The target, 6,7-dimethyl-8-ribityllumazine synthase from the Bacteroidota/Chlorobiota group: MKVSIIYSRFNPEITSGLLEGAKKALKDKGIEERDIEIIDVPGAYEIPIVMEALCAKINRPDAVVLLGCIIKGETAHFEYVSGPVSDSIVRISYENMMPCGFGVLTTYNDEQAEQRSQLPPDSENNKGYEAALVAIEMYEKINNI

The starting design, a 63-residue minibinder: SEEIEEKERILRALRRLARRIQRFLDAAIANGDPEEEIQGLRHFLGVAREFIGKVEEKLAALQ

A model of the two together, with the target as the first chain:
Amino acid sequence: MKVSIIYSRFNPEITSGLLEGAKKALKDKGIEERDIEIIDVPGAYEIPIVMEALCAKINRPDAVVLLGCIIKGETAHFEYVSGPVSDSIVRISYENMMPCGFGVLTTYNDEQAEQRSQLPPDSENNKGYEAALVAIEMYEKINNI
Amino acid sequence: SEEIEEKERILRALRRLARRIQRFLDAAIANGDPEEEIQGLRHFLGVAREFIGKVEEKLAALQ
């Protein structure tokens, strides 16, 4: 099983924790490092763009794990920015039949993001860990239909 | 070549994505949506177009 992790560098202290969580979950499920591709991007807007490109490759991944962190300040910008990105991700996954684990944190403050990106990771304290488990489960379920 | 074919597939997929982002932007403008949303969509479209340009450059270099 080949997995591509796309992670945003925006809020890197948080997203590095998500990345380690995702990597740990993949290793716990017996996926070897040589079968894991890691692609960093500047921010959340790049995630669907890279995902679309990966799905179009001849040698595409079996599943993708998407990691990022968007923290809502006291501005309304947060809700309007994330909608089109999320809609694009859902469409790309559906149109390409690409199993996807969605680990983009959308939180009201830094503390909530930290609480969901903890190390050592598990499925309760790290969204990246959980997202990687979801990607694997979706891949397995789709292949057993 | 297989590399050229792959770049062409990627380019078609990215152009399709950019057209969808353009539709989001056009709808947001027509609906009078908040300026922050319109600016976010303009940025999203710009990032998509920049990536398309990079793939176009790589494709041209293979010829």

The site was mostly helical, with a hydrophobic centre formed by target Tyr45, Pro48, Ile49, Pro84 and Val85. The target's charged Glu52, Arg91 and Glu95 lay alongside, and its Lys57–Asn59 loop marked one end. The binder's first helix ran from that loop past the charged patch, while its second laid Phe44 on the centre. All structures and outcomes here came from computation, and none was measured.

Round 1 tried Ala13Ser + Gly40Ala, and the modelled interaction got weaker. In the first helix, Ser13 rested on target Glu52 as alanine had. In the second, Gly40 had only grazed target Tyr45, whereas Ala40 reached target His77. The contacts did not reveal which swap was costly.

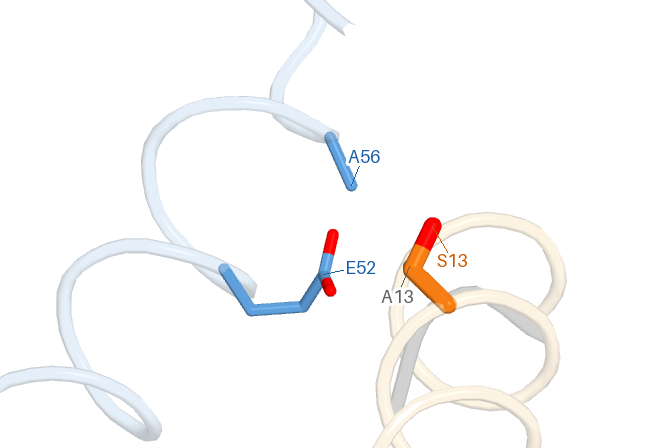
Ala13Ser is shown with the old side chain gray, the new one orange, and target Glu52 and Ala56 blue. In every panel, a dashed line is a polar contact in that particular model; the description keeps to bonds found in a majority of the models.

Glu2Tyr + Gly40Ile, in round 2, also weakened the modelled interaction. Tyr2 kept little of the glutamate's contact with target Ile58. Ile40 spread across target Tyr45, His77 and Tyr80, but binder Phe44 lost target Val85, so the extra bulk may have disturbed the central packing.

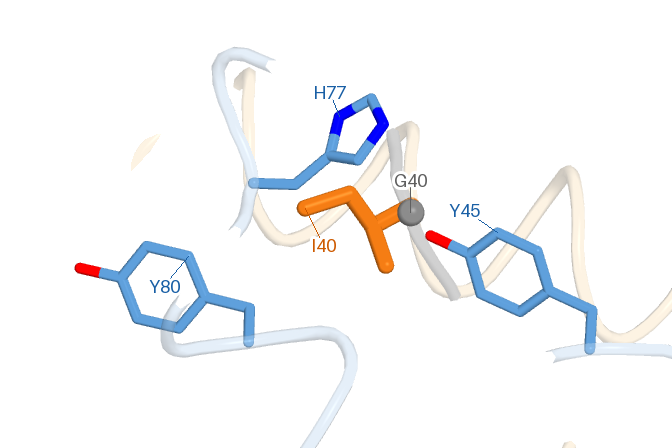
Gly40Ile is shown with target Tyr45, His77 and Tyr80.

With Phe44Trp in round 3, the predicted interaction was weaker. Tryptophan hydrogen-bonded to the backbone of target Tyr45 and reached Ser88, but gave up Ile49, while binder Leu14 came off target Glu52. The lost packing apparently outweighed the new bond.

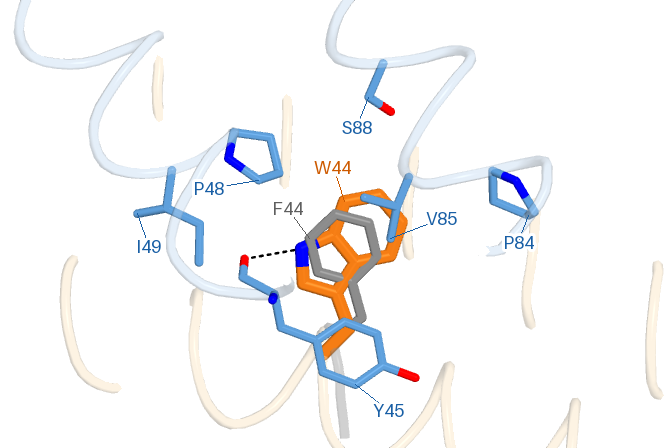
Phe44Trp appears among target Tyr45, Pro48, Ile49, Pro84, Val85 and Ser88.

Round 4 brought Glu6Asp, which strengthened the modelled interaction and entered the parent sequence, the design on which further swaps were made. The shorter acid stopped packing against target Ile58 but kept its hydrogen bond to that backbone and its contact with target Lys57. Nearby, binder Glu2 gained a hydrogen bond to target Asn59, and binder Glu5 met Ile58. At target Ala56, binder Arg9 traded a backbone hydrogen bond for packing, and binder Ile10 lost contact. Removing one methylene seemed to let the helix settle better against the loop.

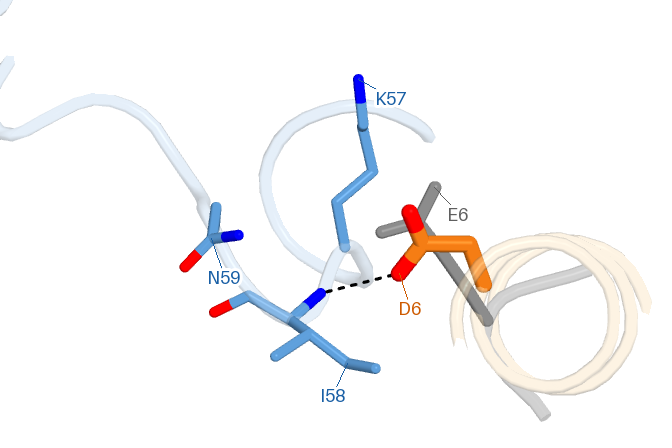
Glu6Asp is shown beside target Lys57, Ile58 and Asn59.

Asp6Glu + Ala48Leu made the modelled interaction much weaker in round 5. Glu6 touched target Ile58 again, and the recent loop contacts of binder Glu2 and Glu5 disappeared. Leu48, like alanine, met only target Ile49. The drop exceeded the previous gain, hinting that leucine also crowded the centre.

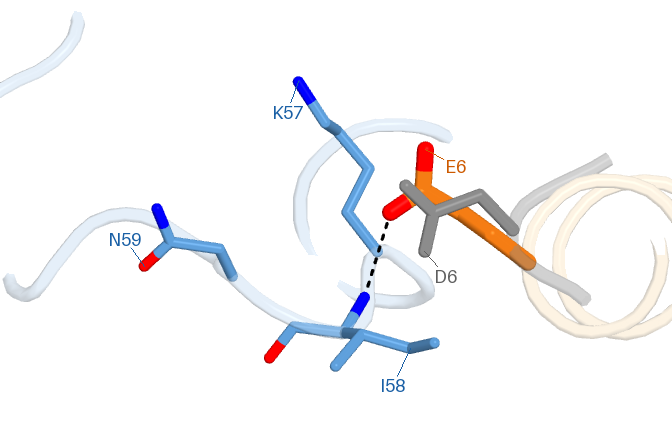
Asp6Glu is shown beside target Lys57, Ile58 and Asn59.

Round 6 paired Asp6Phe + Gly40Asn, and the predicted interaction weakened sharply. The binder could not be placed reliably, leaving no new contacts to read. A phenyl ring cannot hydrogen-bond to the target loop, and asparagine added bulk near target Tyr45 and His77, so either swap might have been responsible.

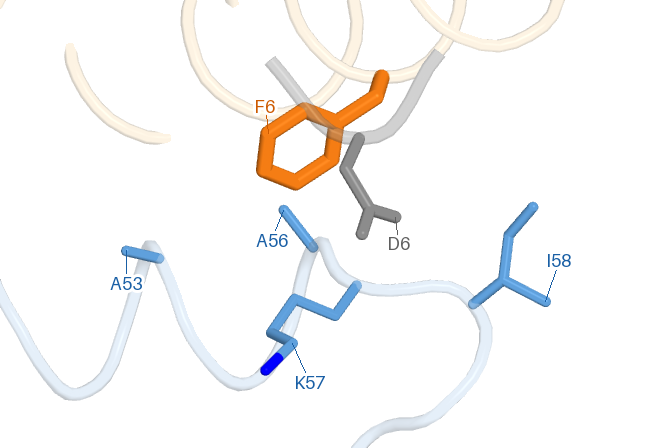
Asp6Phe appears with target Ala53, Ala56, Lys57 and Ile58.

Asp6Lys alone, in round 7, gave a far weaker modelled interaction. Again no dependable arrangement emerged. Aspartate had lain against target Lys57, where a long, positive side chain would plausibly be repelled.

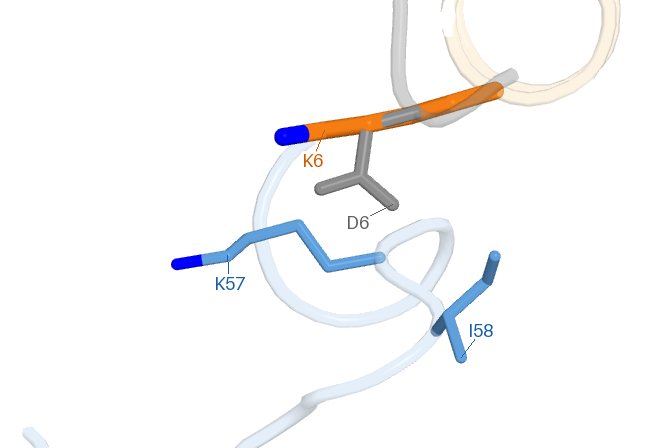
Asp6Lys is shown next to target Lys57 and Ile58.

In round 8, Ile10His greatly weakened the modelled interaction. Isoleucine had bridged target Ala53 and Lys57, whereas histidine lay against Glu52 and Ala53. Binder Glu2, Glu5 and Arg9 each lost a loop contact, suggesting that the polar ring unsettled the start of the helix.

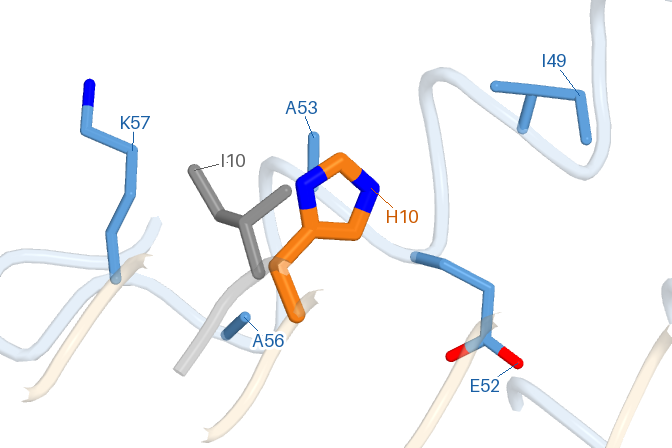
Ile10His appears with target Ile49, Glu52, Ala53, Ala56 and Lys57.

The swap in round 9 was Leu17His, and the predicted interaction became much weaker. Leucine had covered target Ile49, but histidine turned to target Glu52, which lost its contacts with binder Ala13 and Leu14. Taking a nonpolar partner away from the hydrophobic centre was the likely cost.

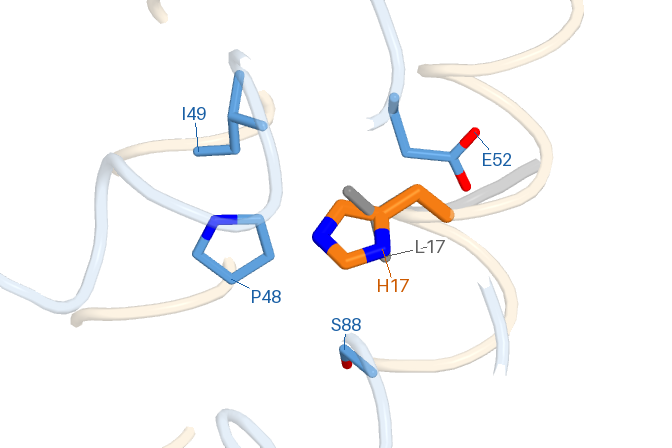
Leu17His is shown with target Pro48, Ile49, Glu52 and Ser88.

Leu14Arg + Leu41Phe followed in round 10 and left the modelled interaction far weaker. Leu14 had rested on target Ile49 and Glu52, and Leu41 on target Pro84, but the variant's position was too uncertain to interpret. A buried charge and an oversized ring were both possible causes.

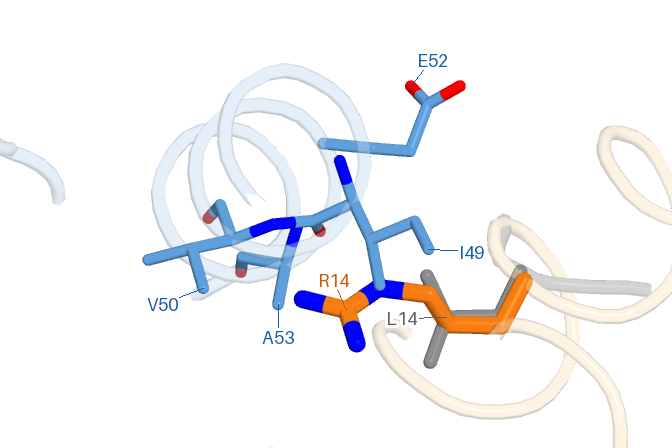
Leu14Arg, laid onto the earlier design's pose, is shown with target Ile49, Val50, Glu52 and Ala53.

Round 11 tested Arg9Phe, and the modelled interaction weakened steeply. Arginine had lain along target Ala56 and Ile58, while the variant had no trustworthy placement. Perhaps a rigid ring could not follow this edge as a flexible, polar-tipped chain did.

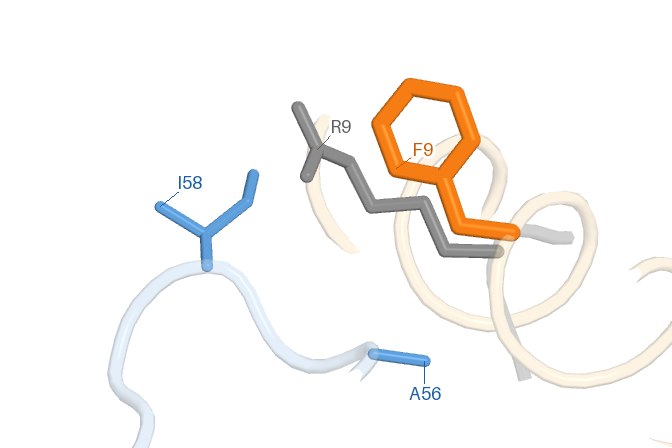
Arg9Phe appears beside target Ala56 and Ile58.

Glu5Trp + Arg20Val produced a much weaker predicted interaction in round 12. Trp5 touched target Ile58 as glutamate had, but binder Glu2 lost its contact there. Arg20 had formed a salt bridge with target Glu95 while sitting near the like charge of target Arg91. Valine kept only the packing against Arg91, and binder Arg16 took up the bridge. Removing the repulsion evidently did not offset whatever the pair cost.

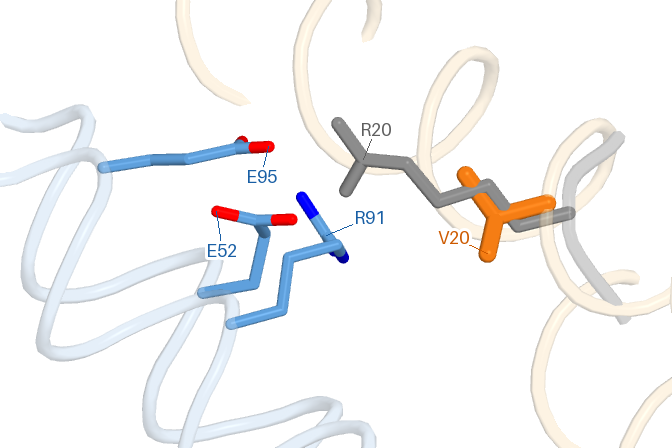
Arg20Val is shown with target Glu52, Arg91 and Glu95.

Round 13 combined Arg20Glu + Val47Leu; the modelled interaction got stronger, and both swaps joined the parent sequence. Glu20 formed a salt bridge with target Arg91 and a hydrogen bond to target Ser88, while binder Arg16 paired with target Glu95. In the second helix, Leu47 lay on target Tyr45 and Glu46, where valine had met Glu46 and Ile49. Turning repulsion into attraction was an appealing explanation, though neither swap was tested alone.

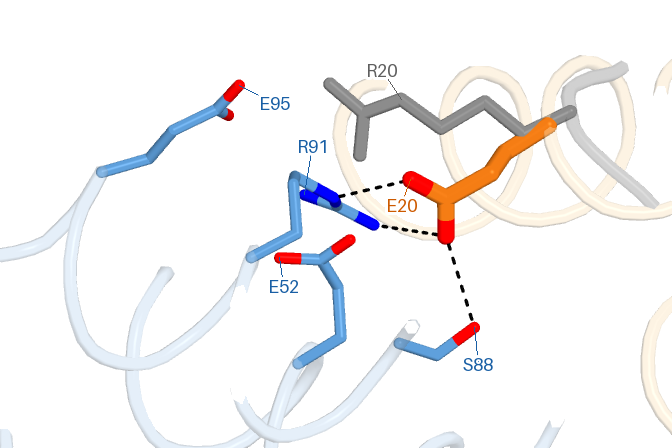
Arg20Glu is shown with target Glu52, Ser88, Arg91 and Glu95.

Leu47Phe, in round 14, weakened the modelled interaction. The ring touched the same target residues, Tyr45 and Glu46, but binder His43 lost its contact with Tyr45. The larger side chain may have displaced its neighbour without gaining anything itself.

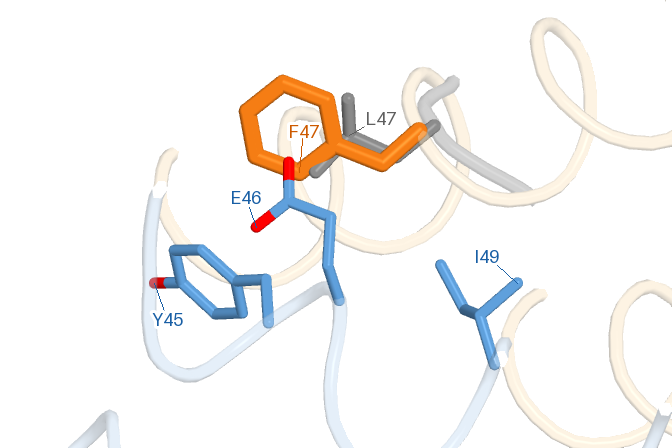
Leu47Phe appears with target Tyr45, Glu46 and Ile49.

After Glu20Met in round 15, the predicted interaction was weaker. Methionine still reached target Ser88 and Arg91 but made neither the hydrogen bond nor the salt bridge. This suggested that the carboxylate mattered beyond simply filling space.

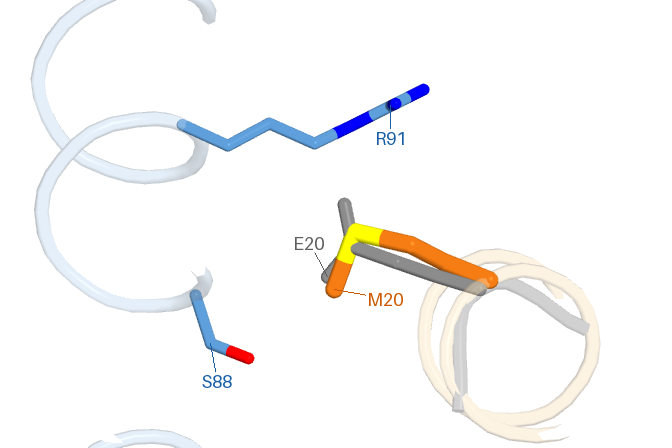
Glu20Met is shown beside target Ser88 and Arg91.

Round 16 returned to Phe44Trp, and the modelled interaction was essentially unchanged. Tryptophan again bonded to the backbone of target Tyr45 and left Ile49, while adding Val85 and Ser88. This time binder Leu14 kept target Glu52 and binder Glu20 packed against Ser88, which may explain the milder result. The parent sequence retained phenylalanine.

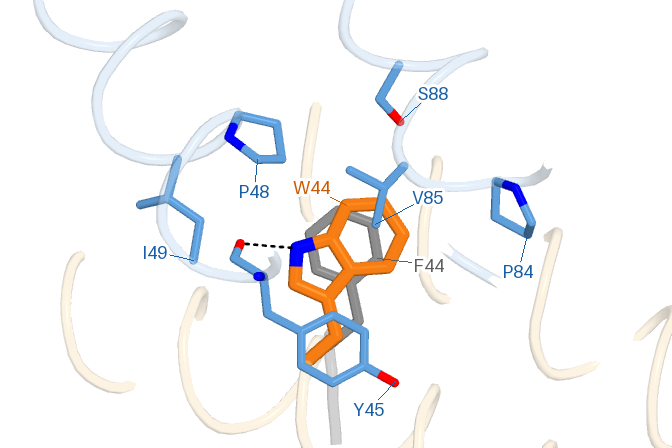
Phe44Trp is shown among target Tyr45, Pro48, Ile49, Pro84, Val85 and Ser88.

With Asp6Asn + Phe24Arg in round 17, the modelled interaction stayed about level. Asn6 preserved the aspartate's contacts and added a hydrogen bond to target Asn59. Phe24 had only skimmed target Pro84, Asp87 and Ser88, whereas arginine rested on Asp87 and hydrogen-bonded to Ser88 and the Pro84 backbone. The new bonds may merely have replaced bonds to water, or the swaps may have offset each other. Neither was kept.

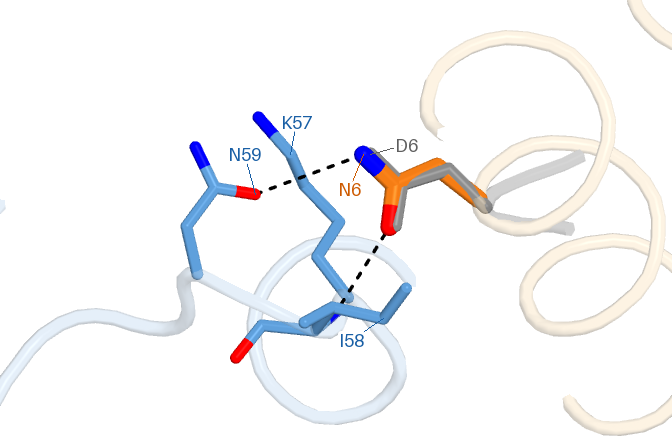
Asp6Asn appears beside target Lys57, Ile58 and Asn59.

The best design carried Glu6Asp + Arg20Glu + Val47Leu, with a confidently predicted interface and a modelled interaction far stronger than at the start: SEEIEDKERILRALRRLAREIQRFLDAAIANGDPEEEIQGLRHFLGLAREFIGKVEEKLAALQ

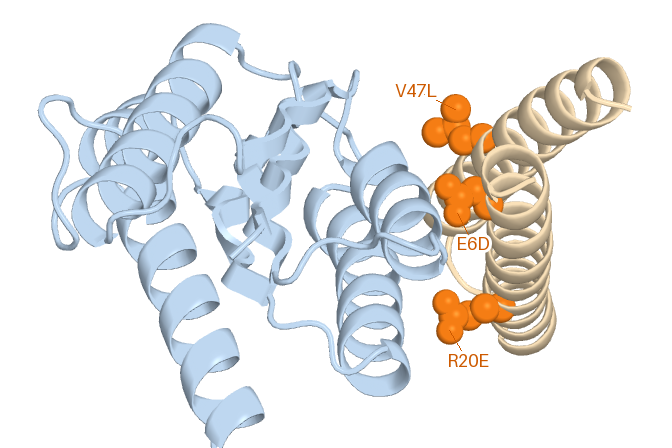
The whole final complex shows the target in pale blue, the binder in pale orange, and the side chains changed from the start as orange spheres.

Overall, the predictions favored nonpolar side chains over the target's Tyr45, Pro48, Ile49 and Pro84, supplied by binder Leu14, Leu17, Leu41, Phe44, Leu47 and Phe51. At the target's Lys57–Asn59 loop, they favored a short polar residue at binder position 6, with aspartate the best supported, backed by Arg9 and Ile10. At the charged patch they favored complementary pairs: binder Glu20 facing target Arg91, and binder Arg16 facing target Glu52 and Glu95.

On the binder, the predictions argued against histidine at 10 or 17, lysine at 6, methionine at 20 and phenylalanine at 9 or 47, while tryptophan at 44 offered no gain. Enlarging Gly40 or Ala48 and putting a charge at 14 also looked unfavorable, although that evidence came only from paired swaps.